# Nanobody variants against a Pasteurellaceae VOC family protein

The target, a VOC family protein from Pasteurellaceae: MTNLTQAHPLFADQTALQLQFSGFERQILQLAQVIGFTLADLMIDHAAIRVNSAAQGRIWLEALLKCGRILSDNIVNGRPIYLLLLDQPLLLAGQAVSIVELPMPKKKHYPQEGWEHIEIVFPFLAKESPNEWLERVIRQFSLNKNRLLEVKVDEPKVKGERLCNISVAIRLINNTQNNACIKLHPHHIIDVVQSERQ

The starting nanobody, numbered sequentially rather than by an antibody scheme: QLQLVESGGGLVQAGGSLRLSCTASGSVYYQGWFRQGPGKEREFVAYILVRSGYEYYADSVKGRFTISRDNAKNTLYLQMNSLKSEDTAVYYCAALGATTGFPKVWGKGTRVTVSS

The predicted pose of the binder on its target:
Amino acid sequence: MTNLTQAHPLFADQTALQLQFSGFERQILQLAQVIGFTLADLMIDHAAIRVNSAAQGRIWLEALLKCGRILSDNIVNGRPIYLLLLDQPLLLAGQAVSIVELPMPKKKHYPQEGWEHIEIVFPFLAKESPNEWLERVIRQFSLNKNRLLEVKVDEPKVKGERLCNISVAIRLINNTQNNACIKLHPHHIIDVVQSERQ
Amino acid sequence: QLQLVESGGGLVQAGGSLRLSCTASGSVYYQGWFRQGPGKEREFVAYILVRSGYEYYADSVKGRFTISRDNAKNTLYLQMNSLKSEDTAVYYCAALGATTGFPKVWGKGTRVTVSS
Repeated sequence: MTNLTQAHPLFADQTALQLQFSGFERQILQLAQVIGFTLADLMIDHAAIRVNSAAQGRIWLEALLKCGRILSDNIVNGRPIYLLLLDQPLLLAGQAVSIVELPMPKKKHYPQEGWEHIEIVFPFLAKESPNEWLERVIRQFSLNKNRLLEVKVDEPKVKGERLCNISVAIRLINNTQNNACIKLHPHHIIDVVQSERQ
Repeated sequence: QLQLVESGGGLVQAGGSLRLSCTASGSVYYQGWFRQGPGKEREFVAYILVRSGYEYYADSVKGRFTISRDNAKNTLYLQMNSLKSEDTAVYYCAALGATTGFPKVWGKGTRVTVSS
């Protein structure tokens, strides 16, 4: 039943890798349903891989470099975070996703290695502050009223010459079968990378 | 409410060219082209990010199709060259509005038929 002739080059020779990505897609769809997202109405700008060891990080990086190139390798919280542009996009929830984030490990242990989260662009309104954006995200999706969700806010340490990319990370609370995460942020990651070069 | 109007579809011989247009009624963050061939699922063709001008293409159209945008006219274009019969599809414009980022909006589509 698997359509191997359309498998992405990242997975092309290994049915197990395609099944792992499909499992991640199912986790994301389940989480989106609990949040009340219609993913078709939203823009996914990248998917992310978590690793708990440098060895696993190198394995993923080598595989990604065979079918893409590095856009960014900035140091964040003491280790590189790689952003890779794929030669051919992944199909995830009916969307073409061209960018993969691969943070190299830090001291924190992640319960789900491999594919772990997606990030969705939810732009600022004109003249909207980061706090107003956060309040709008919470209100739009009733995040403060959903007892099945854990919500975390992150504000990256970026100087004033870079785009502010505050994020809201959402996952199922206390669910051992689904540790995937959906994050919202106001700027597409390509725009963020381009701003850093300026 | 953001609206998208496509035009430029038609019948063309294999090896020929067409230029599709998509005019948006309001400010957009992202605009792109998708297509749906007979009996196929809708597939990605190309997109552009309005802020950076960044362009991204599906492998099947790289080197043959060019996406571009006239910001003054708020209009997205798709220049399609070296057309093949497999490019036959309804082409849809999609956009993410700049004012809310929600929801993503689709045009009604414009039909392209490539005859051999």

Every structure and every effect on binding here is a computed estimate, not a measurement.

## 1. Y30I

Suppose Y30I is introduced into the starting binder, the first reference: what happens to binding? Probably little, and the reference stays. Tyrosine and isoleucine both rest against target M43, so that contact seems not to require an aromatic ring.

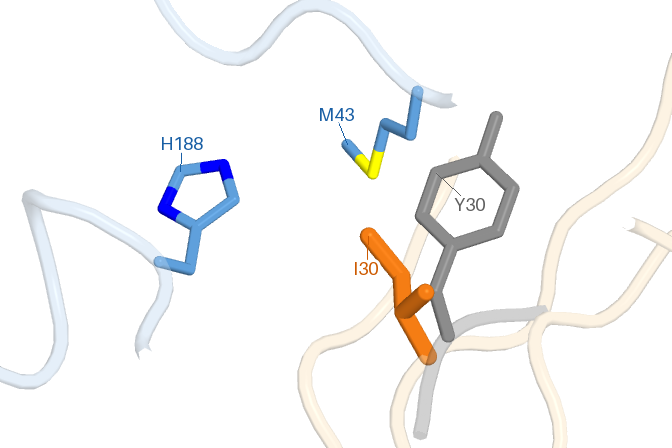
Y30I with target M43 and H188, the old side chain in gray, the new one in orange and target residues in blue. The close-ups each come from a single predicted structure, whose polar contacts are dashed; the description keeps to bonds found in a majority of the models.

## 2. F102Y + P103R

Does F102Y + P103R strengthen the binder's hold? Yes, predicted binding is far stronger, and this mutant becomes the reference. Binder Y102 keeps the ring's contacts with target L42 and F122, trades D41 for Q140 and F141, and hydrogen bonds to Q140. Binder R103 lies against target D41, as the proline did. Elsewhere, binder Y29 leaves target V121 and H188 and bonds to the F124 backbone. Tyrosine plausibly suits a greasy patch with a polar rim, though either change could contribute.

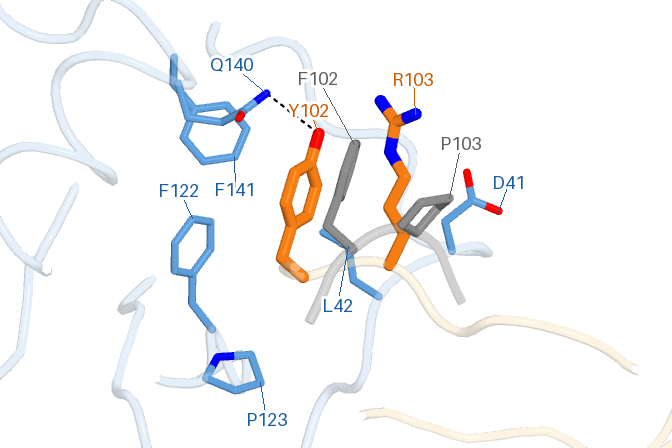
F102Y + P103R with target D41, L42, F122, Q140 and F141.

## 3. Y30W + L49Y

Does the Y30W + L49Y mutant bind more tightly or more loosely than the reference? Far more loosely, by prediction, and it is dropped. In the reference, binder Y30 touches target M43, and binder L49 sits against target H188 and I190. Larger rings may crowd these sites, but no reliable bound structure emerges to check.

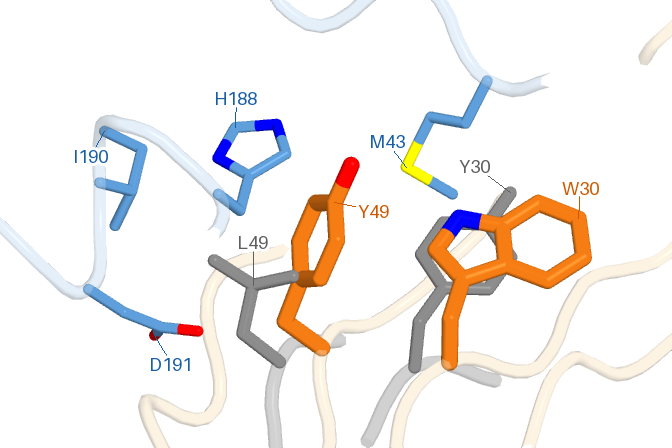
Y30W + L49Y with target M43, H188, I190 and D191.

## 4. L49Q + S52N

Does L49Q + S52N strengthen or weaken the complex? It greatly weakens the modelled complex, leaving the binder's placement uncertain, so the reference stands. Glutamine puts a polar amide where leucine met target H188 and I190, while asparagine may be too long to copy serine's hydrogen bond to target D191. Either could be responsible.

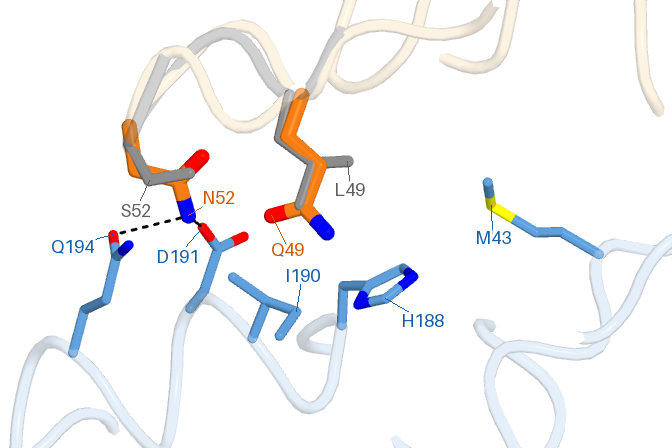
L49Q + S52N with target H188, I190, D191 and Q194.

## 5. Y47N + A98T

Is Y47N + A98T beneficial, detrimental or neutral? Strongly detrimental in the prediction, and neither change is kept. In the reference, binder Y47 only grazes target S98 and H188, and binder A98 only brushes the target's F124 to A126 loop. Such faint contacts do not explain the loss, and the mutant has no dependable pose.

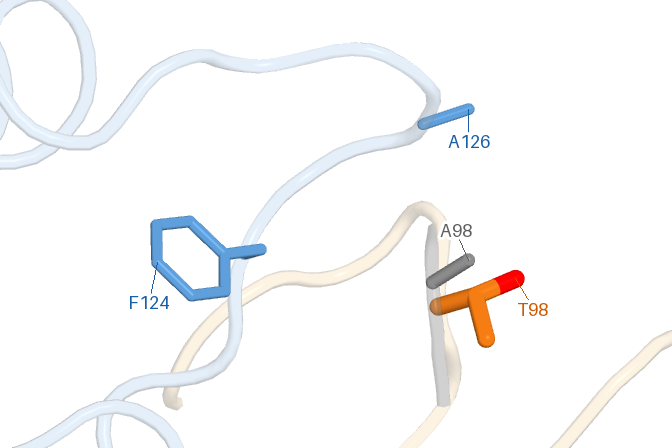
A98T with target F124 and A126.

## 6. Y102F

Would Y102F be a gain or a loss for binding? A predicted loss, so tyrosine stays. Phenylalanine still nestles among target L42, F122, Q140 and F141, but cannot hydrogen bond to Q140. Since only the hydroxyl is removed, that bond probably accounts for part of the gain in mutant 2.

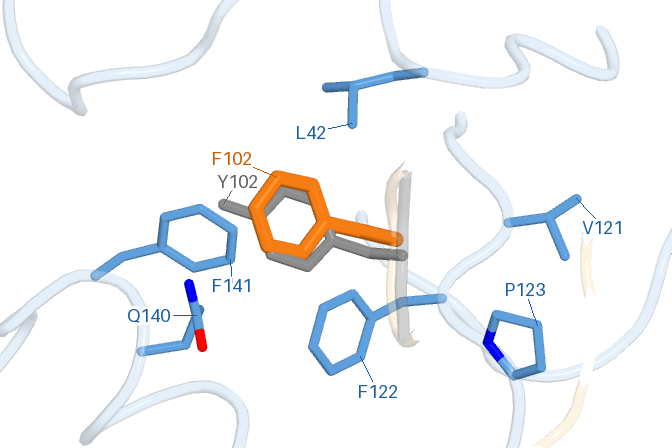
Y102F with target L42, F122, Q140 and F141.

## 7. Y29W + Y102L

Suppose the binder receives Y29W + Y102L: what happens to binding? It probably weakens sharply, and the reference is unchanged. There, binder Y29 lies on target P123 and bonds to the F124 backbone, an arrangement tryptophan may not fit. Leucine at binder position 102 lacks both the ring and the hydroxyl that reaches target Q140. The mutant cannot be placed reliably, so both explanations are tentative.

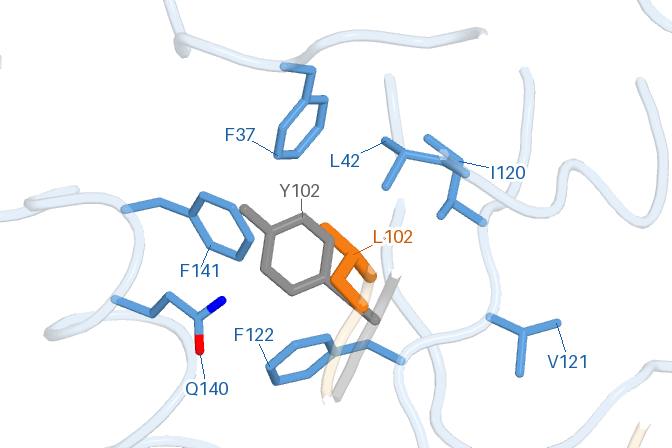
Y102L with target L42, F122, Q140 and F141.

## 8. Y54F

Does Y54F strengthen the binder's grip? Yes, by a wide predicted margin, making this the new reference. The ring keeps its contact with target I190 and adds L85, while binder Y47 regains a hydrogen bond to target S98 that it had at the start. Between two aliphatic side chains, a ring without a hydroxyl is probably easier to bury.

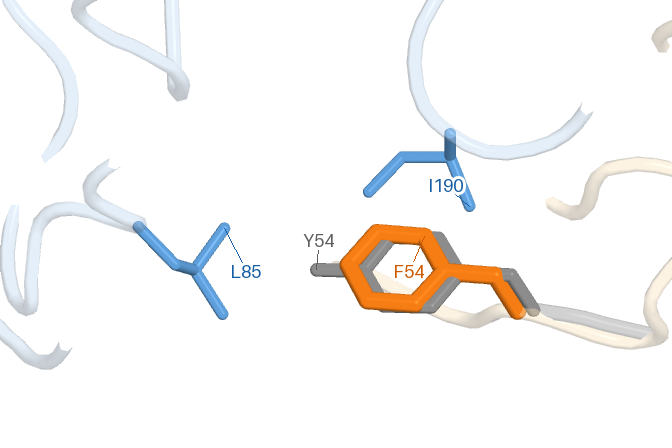
Y54F with target L85 and I190.

## 9. G101K + R103Y

Is the G101K + R103Y mutant a tighter or looser binder than the reference? Looser, as computed, and it is set aside. In this reference, binder R103 forms a salt bridge with target D41; tyrosine keeps the contact but loses the charge. Binder G101 skims target P123 and L125, and lysine there finds no steady partner. The missing salt bridge may outweigh the new packing by binder L96 and K104.

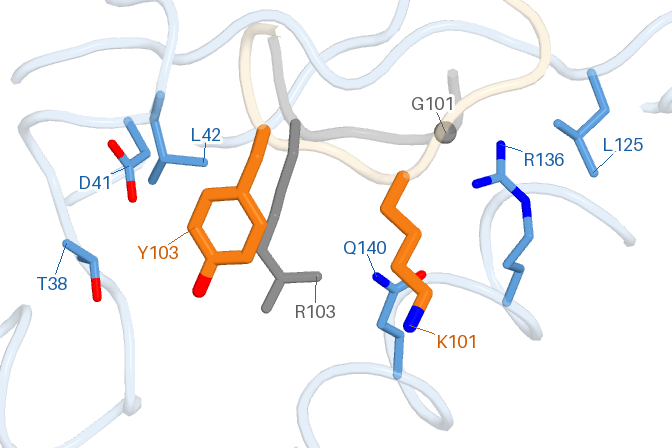
G101K + R103Y with target D41, L42, L125 and R136.

## 10. S52V

Does S52V strengthen or weaken the complex? It is expected to weaken it, so serine stays. Valine gives up the hydrogen bond to target D191 and leans on Q194 instead. Binder L96 gains contact with target V121 and P123, but this apparently cannot make up for losing a hydroxyl beside a carboxylate.

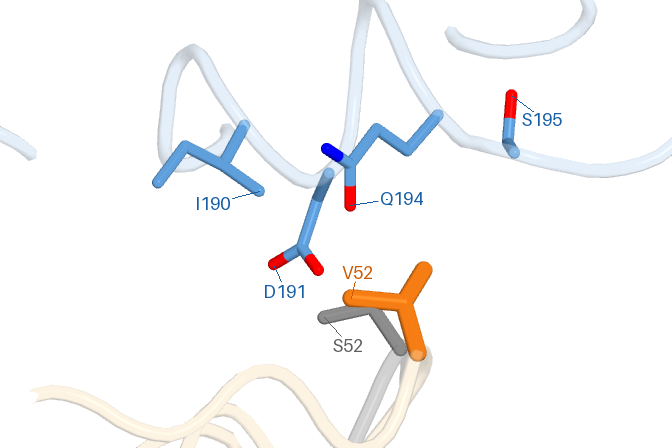
S52V with target I190, D191 and Q194.

## 11. L49H

Which label fits L49H: beneficial, detrimental or neutral? Severely detrimental, by prediction, and leucine is retained. Binder L49 lies against target H188 and I190, whereas the histidine mutant has no trustworthy pose. This single change suggests that the site prefers a compact, nonpolar side chain, which also fits the mutants carrying tyrosine or glutamine here.

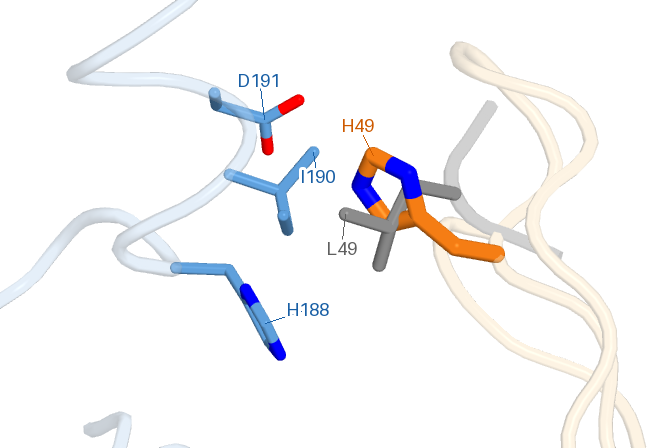
L49H with target H188, I190 and D191.

## 12. Y47L + A98P

Would Y47L + A98P be a gain or a loss? A predicted gain, and it becomes the reference. Binder L47 exchanges tyrosine's hydrogen bond to target S98 for nonpolar contact with M43. Binder P98 settles against target A126 with a backbone-to-backbone hydrogen bond, perhaps because proline stiffens the binder's loop in a suitable shape.

Binder Y30 also reaches target V121 and H188, bonding to the latter's backbone, while binder F54 and Y56 leave target L85 and Y56 loses its bond to the target's L86 backbone. Neither change can be credited separately.

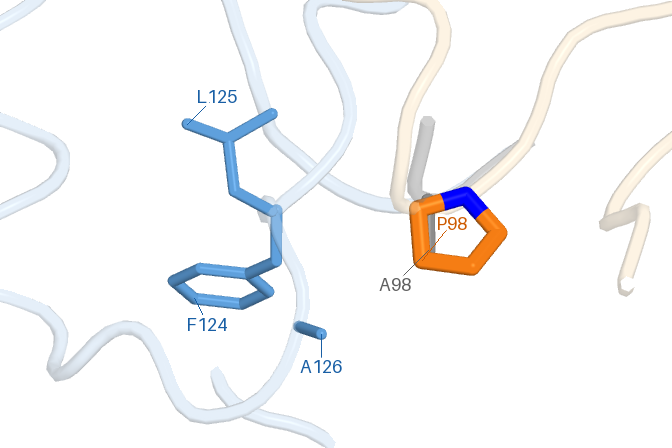
A98P with target F124, L125 and A126.

## 13. Y30K + S52K

Suppose Y30K + S52K is introduced: how does binding respond? It likely falls steeply, and the reference holds. Binder Y30 sits among target M43, V121 and H188, where burying a charge could be costly. Lysine might seem a match for target D191, but may be too long for the space binder S52 occupies. No credible pose emerges to test either idea.

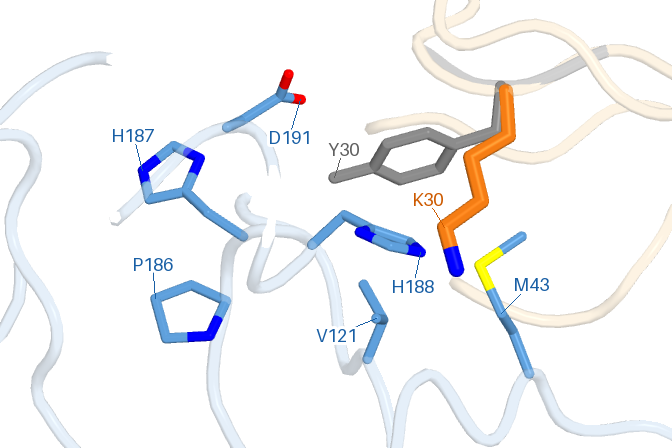
Y30K laid onto the reference's pose, with target M43, V121 and H188.

## 14. Y30N + Y102F

Does Y30N + Y102F strengthen the hold on the target? No, modelled binding is far weaker, and the pair is discarded. Binder N30 keeps target M43 but loses V121 and H188, including the backbone bond, and binder F102 loses the bond to target Q140. A salt bridge from binder R103 to target D41 does not rescue it. The drop exceeds that of Y102F alone in an earlier reference, suggesting that binder Y30 now matters.

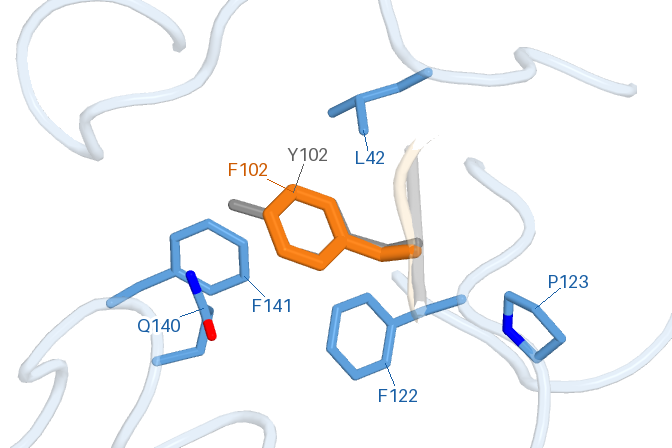
Y102F with target L42, F122, Q140 and F141.

## 15. Y102F + R103P

Does Y102F + R103P make binding tighter or looser? Far looser, by prediction, so these starting residues are not restored. Binder F102 keeps target L42, F122 and F141 but loses Q140 entirely, and binder P103 touches target D41 without an opposing charge. The milder loss from Y102F alone hints that arginine contributes too, although the references differ.

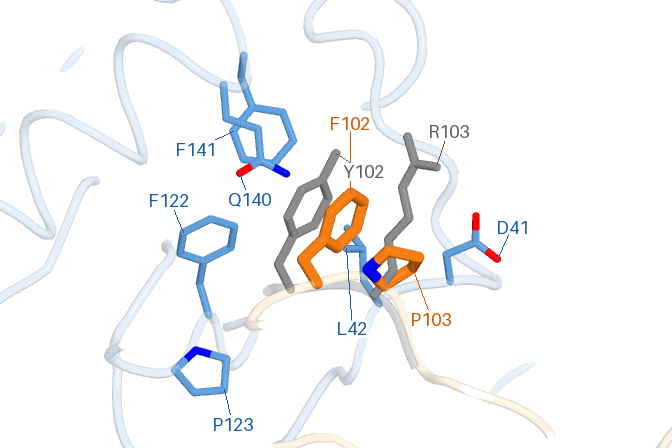
Y102F + R103P with target D41, L42, F122, Q140 and F141.

## 16. Y30K + L49H

Does Y30K + L49H strengthen or weaken the complex? It weakens the computed complex greatly and is not carried forward. Both original residues touch target H188, binder Y30 alongside target M43 and V121, and binder L49 alongside target I190. The mutant has no reliable placement, but neither does L49H alone, so it says little about lysine.

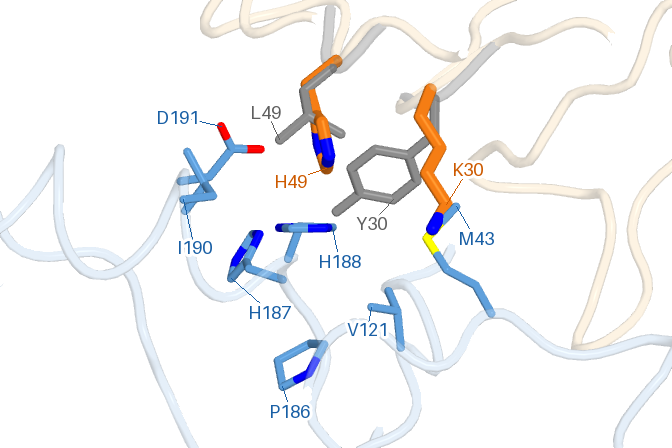
Y30K + L49H laid onto the reference's pose, with target M43, V121, H188 and I190.

## 17. G97M + R103G

Is G97M + R103G beneficial, detrimental or neutral? Highly detrimental in the prediction, and the reference remains. Binder G97 lies just within reach of target F124, where methionine may lack room. Glycine at binder position 103 removes the side chain that meets target D41 and may loosen the loop. With the bound arrangement uncertain, both are inferences.

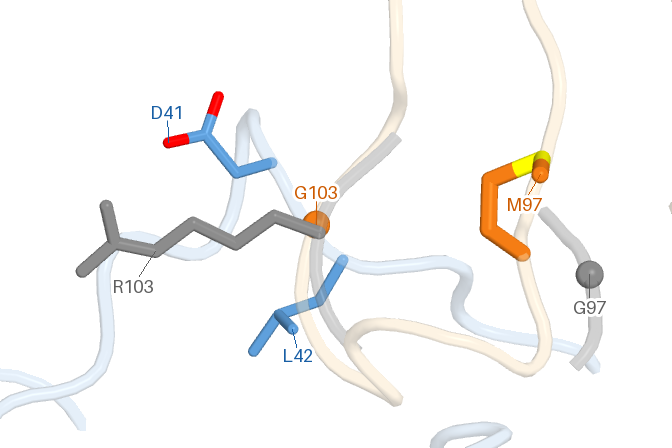
G97M + R103G with target D41 and L42.

## What does this target want from a binder?

The best design is mutant 12, which carries Y47L + Y54F + A98P + F102Y + P103R. Its interface is confidently modelled, and it is predicted to bind far better than the start.

Its sequence: QLQLVESGGGLVQAGGSLRLSCTASGSVYYQGWFRQGPGKEREFVALILVRSGFEYYADSVKGRFTISRDNAKNTLYLQMNSLKSEDTAVYYCAALGPTTGYRKVWGKGTRVTVSS

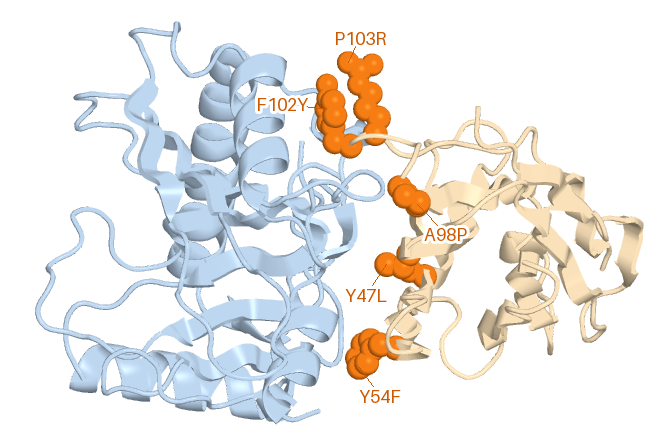
The whole final complex, with the target pale blue, the binder pale orange and side chains that differ from the start as orange spheres.

The predictions favor nonpolar side chains around target I190, namely leucine at binder position 49 and phenylalanine at 54. They favor hydroxyls that have a partner: binder S52 beside target D191, and binder Y102 reaching target Q140 from the L42, F122 and F141 patch. Single changes support all four.

Paired changes give less direct support to binder R103 near target D41, to binder L47 and P98 together against target M43 and A126, and to tyrosines at binder positions 29 and 30 that bond to the target's backbone. Isoleucine is tolerated at 30 in the starting design, where that position engages only target M43.

The predictions disfavor histidine at binder position 49 and removing the hydroxyl at 52 or 102. More tentatively, they argue against other bulky or polar residues at 49, longer side chains at 52, lysine, asparagine or tryptophan at 30, and giving up the positive charge at 103.